Changes to a nanobody directed at a YCII-related protein

The target was a YCII-related domain-containing protein from Microbacteriaceae. Its site combined helices, neighbouring strands and an acidic loop.

Target sequence: MKFMLTIYGNSEAWDALTAADIDERDRVHKAVHDELRASGELLASGELDNDVAKVVRTERGTVSVSDGPFTEAKEMVGGYYLVDCTSLDRAVEIAGRFTEAEYAPIEVRGLV

Starting nanobody: EVQLVESGGGLVQAGGSLRLSCVASGITISDNHLAWYRQPPGNERDWVATIKRRSTLYADSVKGRFTVSRDNAKNTLYLQMNSLEPEDTATYYCWDLFSAIWGQGTLVTVSS

In silico complex, binder last:
């Protein structure tokens, strides 16, 4: 079963991170990557650039383009993991390992 | 595949300067969450500096002496190291958070 794990960013929490917080976050990302590669569960991961985002709409054949991202919340999508694992419970377990969950949400969505 | 290749290491006298480079391939390092780490001989890898977009964070031991920057046109991350001390002797690594990729490292030796 495939799941998208969306890791949100929070600029205020970012500015408050200590050296220990940064080391732990980076270590956890490495550990999760290594585990999921070894098990074959990791399909992809990446970071989103919220300064390079556009919102496109079409109304009766007229295209309009505005700056993105689409969400207006202070929590914005920072990055993602795409996983192929046995269950939603497994995907939630993986998401819960990231220290980012302490200050911003991680969303788990199933793919068809 | 994502690859990170560090260069610019070498032997320098205390008080000297070096600029390290990290060239990326397989990703565009525009606003990616990127970091420099260092591993002193016989020790664990320590966090040095992080850049995300225009925001930068530094370890206390390097503040005011080291500057991280990027050149998007060259797909390159830099570490400018000034006022080098023998304690700065280490292999320096580039790190990309969401791909969980390390470079192979570049050796910096600071002599008294």
């Amino acid at each position: 079963m495939k799941f998208m794990l969306t890791i949100y960013g929070n600029s205020e929490a970012w500015d408050a991170l200590t050296a220990a917080d940064i080391d732990e976050r980076d270590r956890v990302h490495k550990a999760v990557h290594d585990e999921l590669r070894a098990s074959g569960e990791l399909l992809a991961s990446g970071e989103l650039d919220n300064d390079v985002a556009k919102v496109v709409r079409t109304e009766r054949g007229t295209v309009s383009v505005s700056d993105g991202p689409f969400t207006e919340a202070k929590e914005m999508v920072g990055g993602y993991y795409l996983v192929d694992c046995t269950s939603l419970d497994r995907a939630v377990e993986i998401a819960g390992r990231f220290t980012e969950a302490e200050y911003a949400p991680i969303e788990v969505r199933g793919l068809v | 595949e994502v690859q990170l290749v560090e260069s610019g290491g070498g032997l320098v006298q205390a008080g000297g300067s070096l600029r390290l480079s990290c060239v990326a391939s397989g990703i565009t390092i525009s606003d990616n969450h990127l970091a420099w780490y260092r591993q002193p001989p016989g020790n664990e890898r320590d966090w040095v500096a992080t850049i995300k977009r225009r925001s930068t964070l530094y370890a206390d031991s390097v503040k005011g002496r080291f500057t991280v920057s990027r050149d998007n046109a060259k797909n390159t991350l830099y570490l400018q190291m000034n006022s080098l001390e023998p304690e700065d002797t280490a292999t320096y690594y580039c790190w990309d958070l969401f791909s969980a990729i390390w470079g192979q490292g570049t050796l910096v030796t600071v002599s008294s």

Every structure and binding outcome here was a computed prediction, not a measurement. Numbering runs sequentially along each chain, without an antibody scheme.

At the start, the binder's CDR2 gathered around target W14, while framework Y37 and W47 rested on the helix carrying target A19, I22 and D26. CDR3 followed that helix and reached the strands, and CDR1 and CDR2 both approached the loop bearing target D49 and D51. Each mutant was built on and compared with the best design so far, its parent.

Engineered together into CDR3, L97Y and F98W loosened predicted binding. Y97 gave up leucine's contact with target R25 and hydrogen bonded to H29 and E100. W98 occupied much of phenylalanine's place and added a hydrogen bond to target E47, but no longer reached I7. The pair was dropped, with the two effects unseparated.

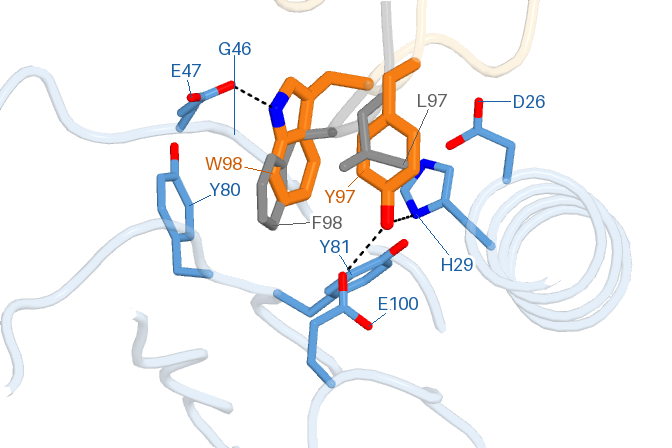
L97Y and F98W near target D26, H29, E47, Y81 and E100, with old side chains gray, new ones orange and target residues blue. Here and below, any dashes link polar atoms that lie close in one sampled model; the discussion ignores those that don't recur across predictions.

The binder with F98A was predicted to fall far short of the parent. The phenylalanine ring had lain between the target's helical H29 and strand residues I7, G46, E47, G79 and Y81. With only a methyl group there, the binder could not be placed reliably, suggesting that the ring anchored it.

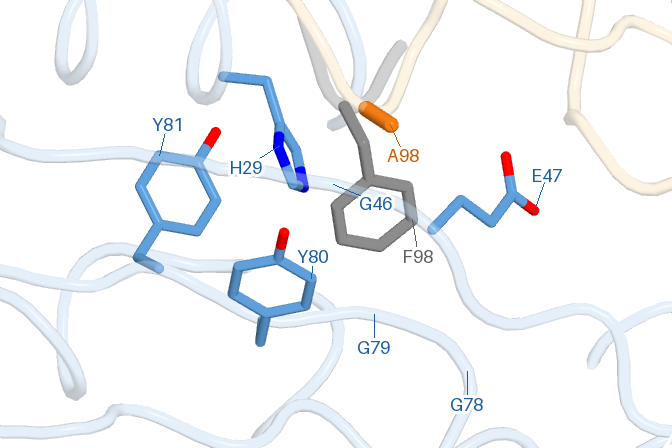
F98A laid onto the parent's pose, beside target H29, G46, E47, G79 and Y81.

Introducing D31S into CDR1 raised the predicted affinity. The aspartate had pressed against target D49, putting two negative charges together. Serine kept the contact and formed a hydrogen bond, probably turning a repulsion into an attraction. This mutant became the parent.

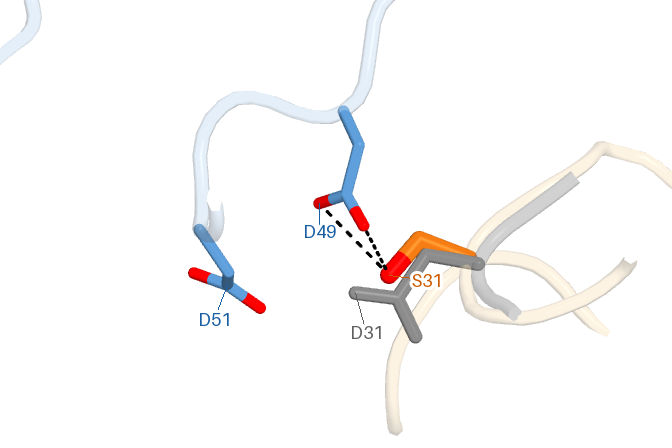
D31S beside target D49 and D51.

The calculations indicated that L97I, in CDR3, strongly disfavored complex formation. Isoleucine still touched target R25 and H29 but lost D26. Binder W95 and S31 also lost hydrogen bonds, and F98 lost target I7. Branching closer to the backbone may have disturbed how the whole loop sat.

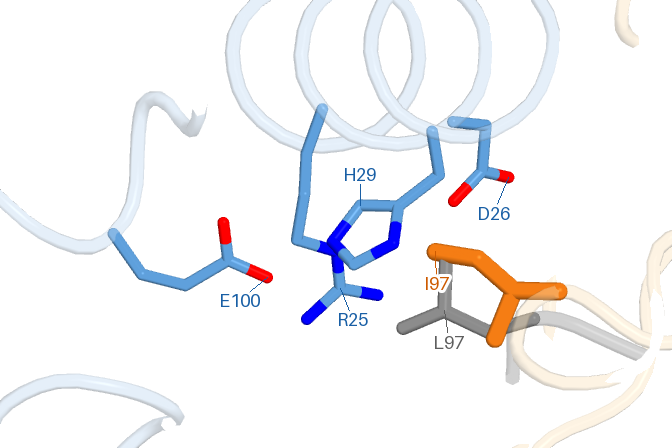
L97I against target R25, D26, H29 and E100.

The CDR3 mutant S99H showed a gain in predicted affinity. Serine had only grazed target H33, R37 and S45, whereas the new residue made a backbone hydrogen bond to target H33. Next door, F98 picked up target G78. Better seating of CDR3 may have outweighed the losses, which included binder R54's salt bridge to target D51. S99H was carried forward.

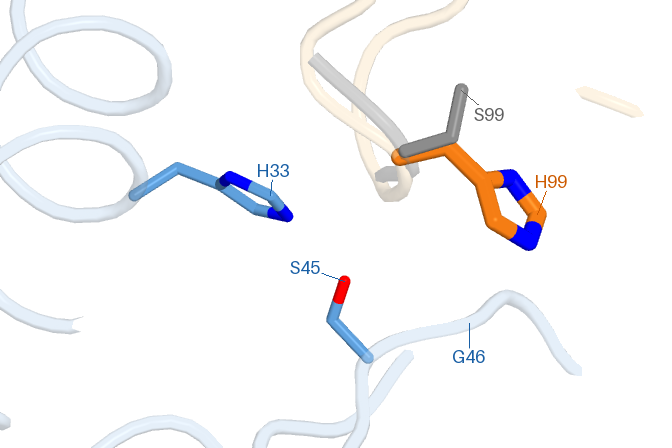
S99H near target H33, S45 and G46.

What L97Y produced on its own was much weaker predicted binding. Tyrosine hydrogen bonded to target H29, T99 and E100, but like isoleucine it left D26. Binder F98 came off target H29, and binder K52 lost its salt bridge to E47. The added bonds apparently could not replace leucine's fit.

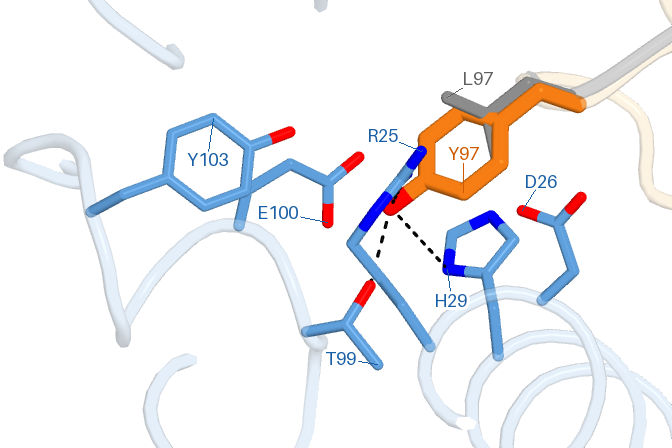
L97Y among target R25, D26, H29, T99 and E100.

Placed in the parent's CDR2, L57E loosened modelled binding. Leucine had rested on target W14, while glutamate merely brushed D15, and binder K52 switched its salt bridge from target E47 to D15. Trading a nonpolar contact for an acid near another acid was the likely cost.

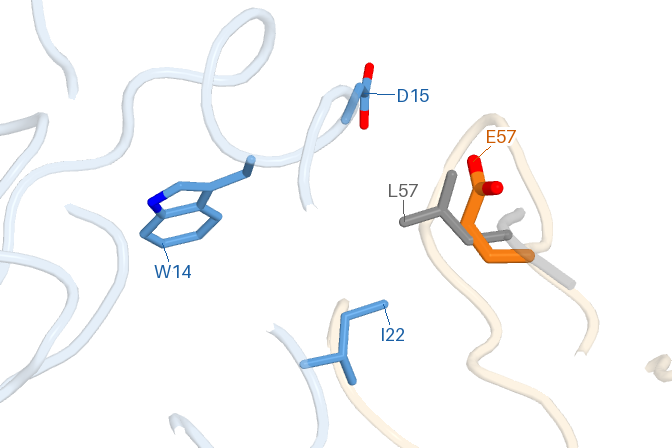
L57E near target W14, D15 and I22.

The binder with L57F was computed to underperform the parent. Phenylalanine leaned on target I22 instead of W14, which suggested that contact with the tryptophan mattered more here than hydrophobic bulk.

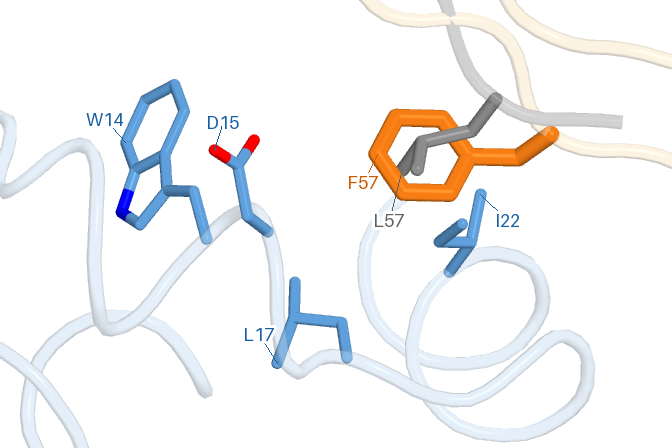
L57F near target W14, L17 and I22.

Introducing S55T into CDR2 left the predicted affinity about the same. Threonine lost serine's contact with target W14 and only skimmed D15, so that particular contact seemed to contribute little. The parent kept serine.

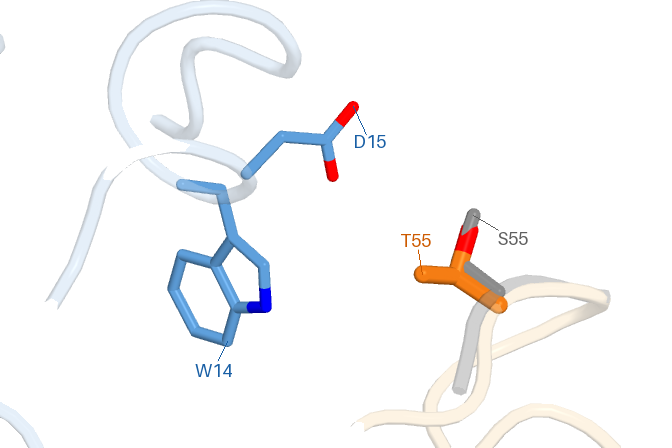
S55T beside target W14 and D15.

In the calculations, R53H in CDR2 was roughly neutral toward complex formation. Arginine had formed a salt bridge with target D51. Histidine stayed against that residue and offered a hydrogen bond, apparently an adequate substitute, but the change was not kept.

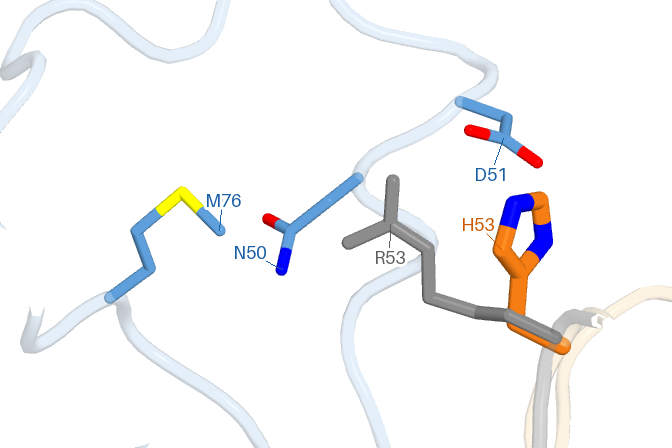
R53H near target N50, D51 and M76.

The CDR1 mutant N32A showed essentially no change in predicted affinity. Both asparagine and alanine made only glancing contact with target E47, so there was probably little to gain or lose. The parent stood.

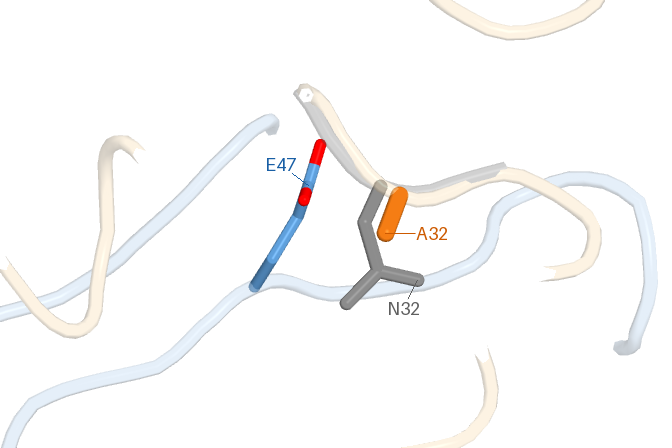
N32A beside target E47.

Together, S31D in CDR1 and S55G in CDR2 produced weaker predicted binding. The restored aspartate replaced a hydrogen bond to target D49 with a negative charge close to both D49 and D51. Glycine lost target W14, and binder K52 left W14 and E47 for D15. Repulsion would agree with the earlier D31S result, although the glycine may also have contributed.

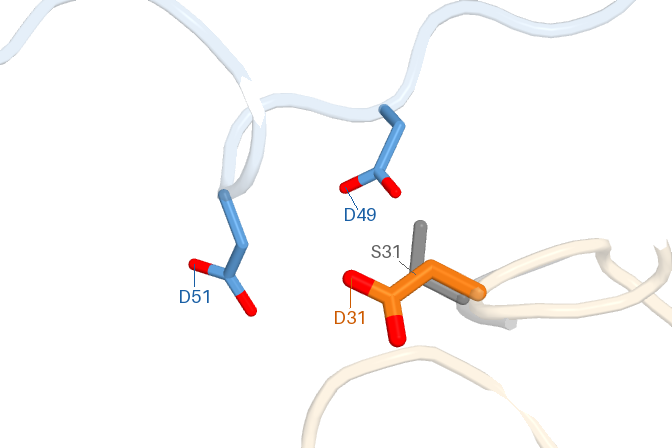
S31D beside target D49 and D51.

Engineered into the parent, F98L greatly loosened predicted binding. Leucine kept the backbone hydrogen bond to target S45 and still covered G46, E47 and G79, but missed I7, H29 and G78. Glycines leave a strand's backbone exposed, and a flat ring probably spanned that surface and its edges better than a branched chain could.

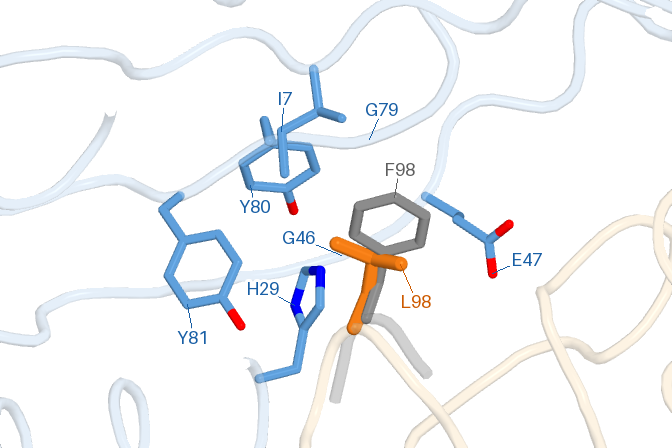
F98L among target I7, H29, G46, E47 and G79.

The binder with F98E was predicted to underperform the parent by a wide margin, and no dependable bound arrangement emerged. Besides removing the ring, the change would presumably have forced a carboxylate into a sheltered spot beside target E47.

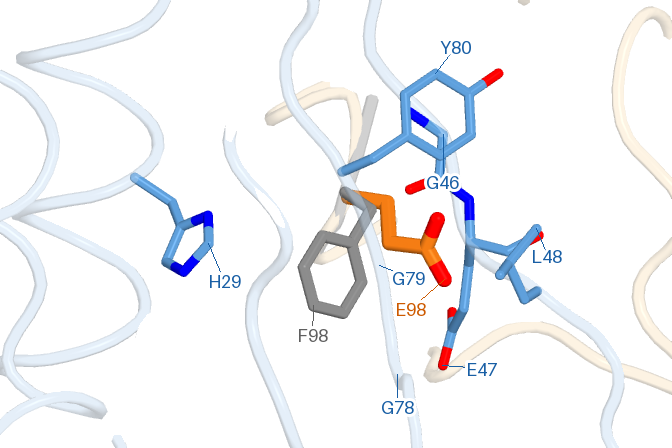
F98E laid onto the parent's pose, near target H29, G46, E47, G78 and G79.

Introducing R53I roughly preserved the computed affinity. Isoleucine lay against target D51 without a salt bridge, but neighbouring binder R54 formed one with D51, and binder W102 met target K30. That compensation may explain why the charge at position 53 was dispensable. The parent retained arginine.

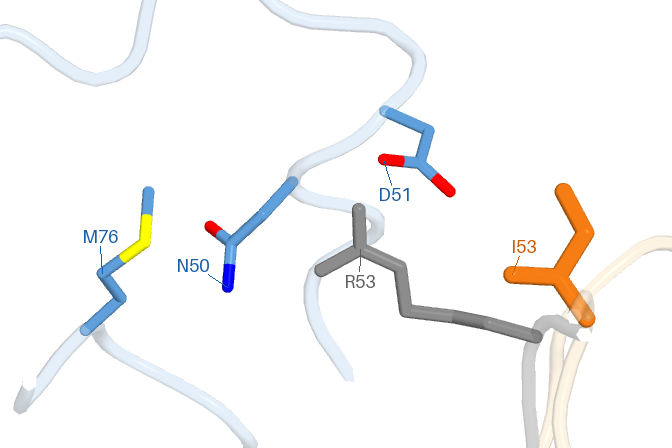
R53I near target N50, D51 and M76.

The calculations indicated that K52Y and L57K, made together in CDR2, favored complex formation. Y52 stayed on target W14 while giving up the salt bridge to E47. K57 lay along target W14 and I22 and hydrogen bonded to the backbone of W14, D15 and L17. Lysine plausibly suited this spot because its carbon chain could stand in for leucine while its amine reached carbonyls at the end of a helix. Binder S55 also gained a hydrogen bond to target W14, and binder H33 regained packing against E47. Neither change was tested alone, so the credit belonged to the pair, and both entered the parent.

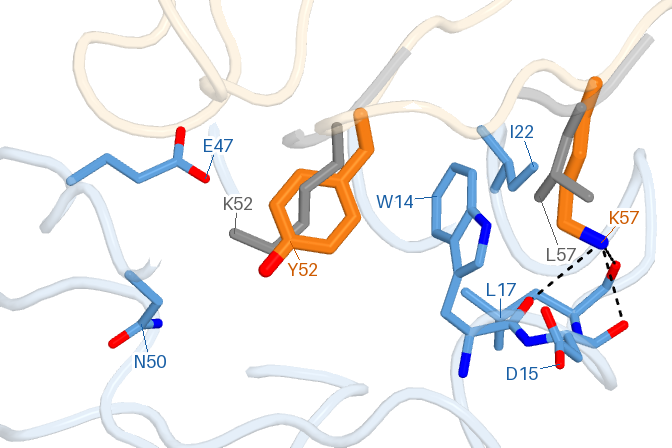
K52Y and L57K around target W14, D15, L17, I22 and E47.

The CDR1 mutant S30N registered about the same predicted affinity as the parent. Asparagine kept serine's hydrogen bond to target D49 and added some packing against it, apparently to little effect. It was not adopted.

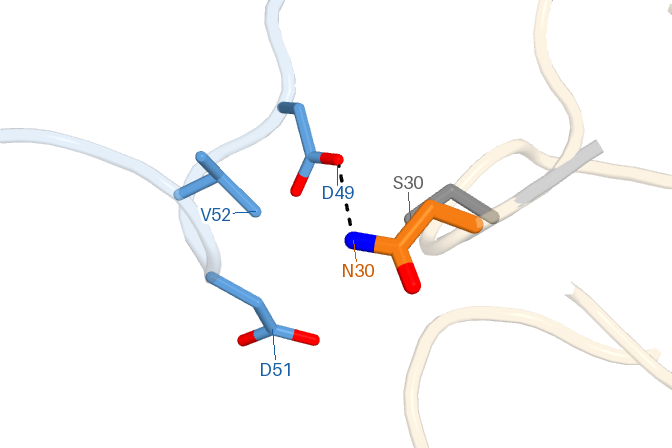
S30N near target D49, D51 and V52.

What F98Q produced was weaker modelled binding. Glutamine made backbone hydrogen bonds to target H33 and S45 and lay over G46, E47 and G79, but lost I7, H29, G78 and Y81, again pointing to the ring's reach. The penalty was milder than leucine's, though against a different parent, and the contacts did not clearly explain why.

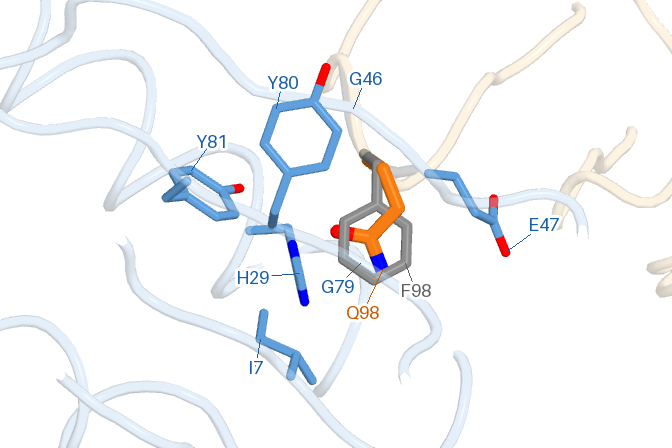
F98Q among target I7, H29, G46, E47, G79 and Y81.

The best design overall carried D31S, K52Y, L57K and S99H. It was predicted to bind far better than the starting nanobody, with a confidently modelled interface.

Final nanobody: EVQLVESGGGLVQAGGSLRLSCVASGITISSNHLAWYRQPPGNERDWVATIYRRSTKYADSVKGRFTVSRDNAKNTLYLQMNSLEPEDTATYYCWDLFHAIWGQGTLVTVSS

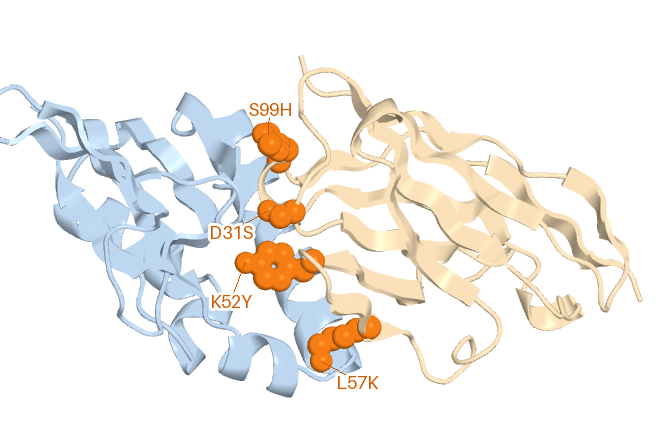
The final complex, with the target pale blue, the binder pale orange and the side chains changed by D31S, K52Y, L57K and S99H as orange spheres.

Above all, the predictions favored a closely fitted CDR3, with phenylalanine at 98 spanning the target's helix and glycine-rich strands, leucine at 97 against target R25, D26 and H29, and histidine at 99 beside S45. Binder Y37 and W95 hydrogen bonded to target D26 in the final model, but were never varied. Around target W14, the favored combination was tyrosine at 52 with lysine at 57. Facing the acidic loop, a small neutral hydrogen bond donor was preferred at 31, while binder positions 30, 32, 53 and 55 tolerated the single changes tried. The predictions argued against an acid at 31, 57 or 98, a side chain at 57 that abandoned target W14, isoleucine or tyrosine at 97, and removing the ring at 98.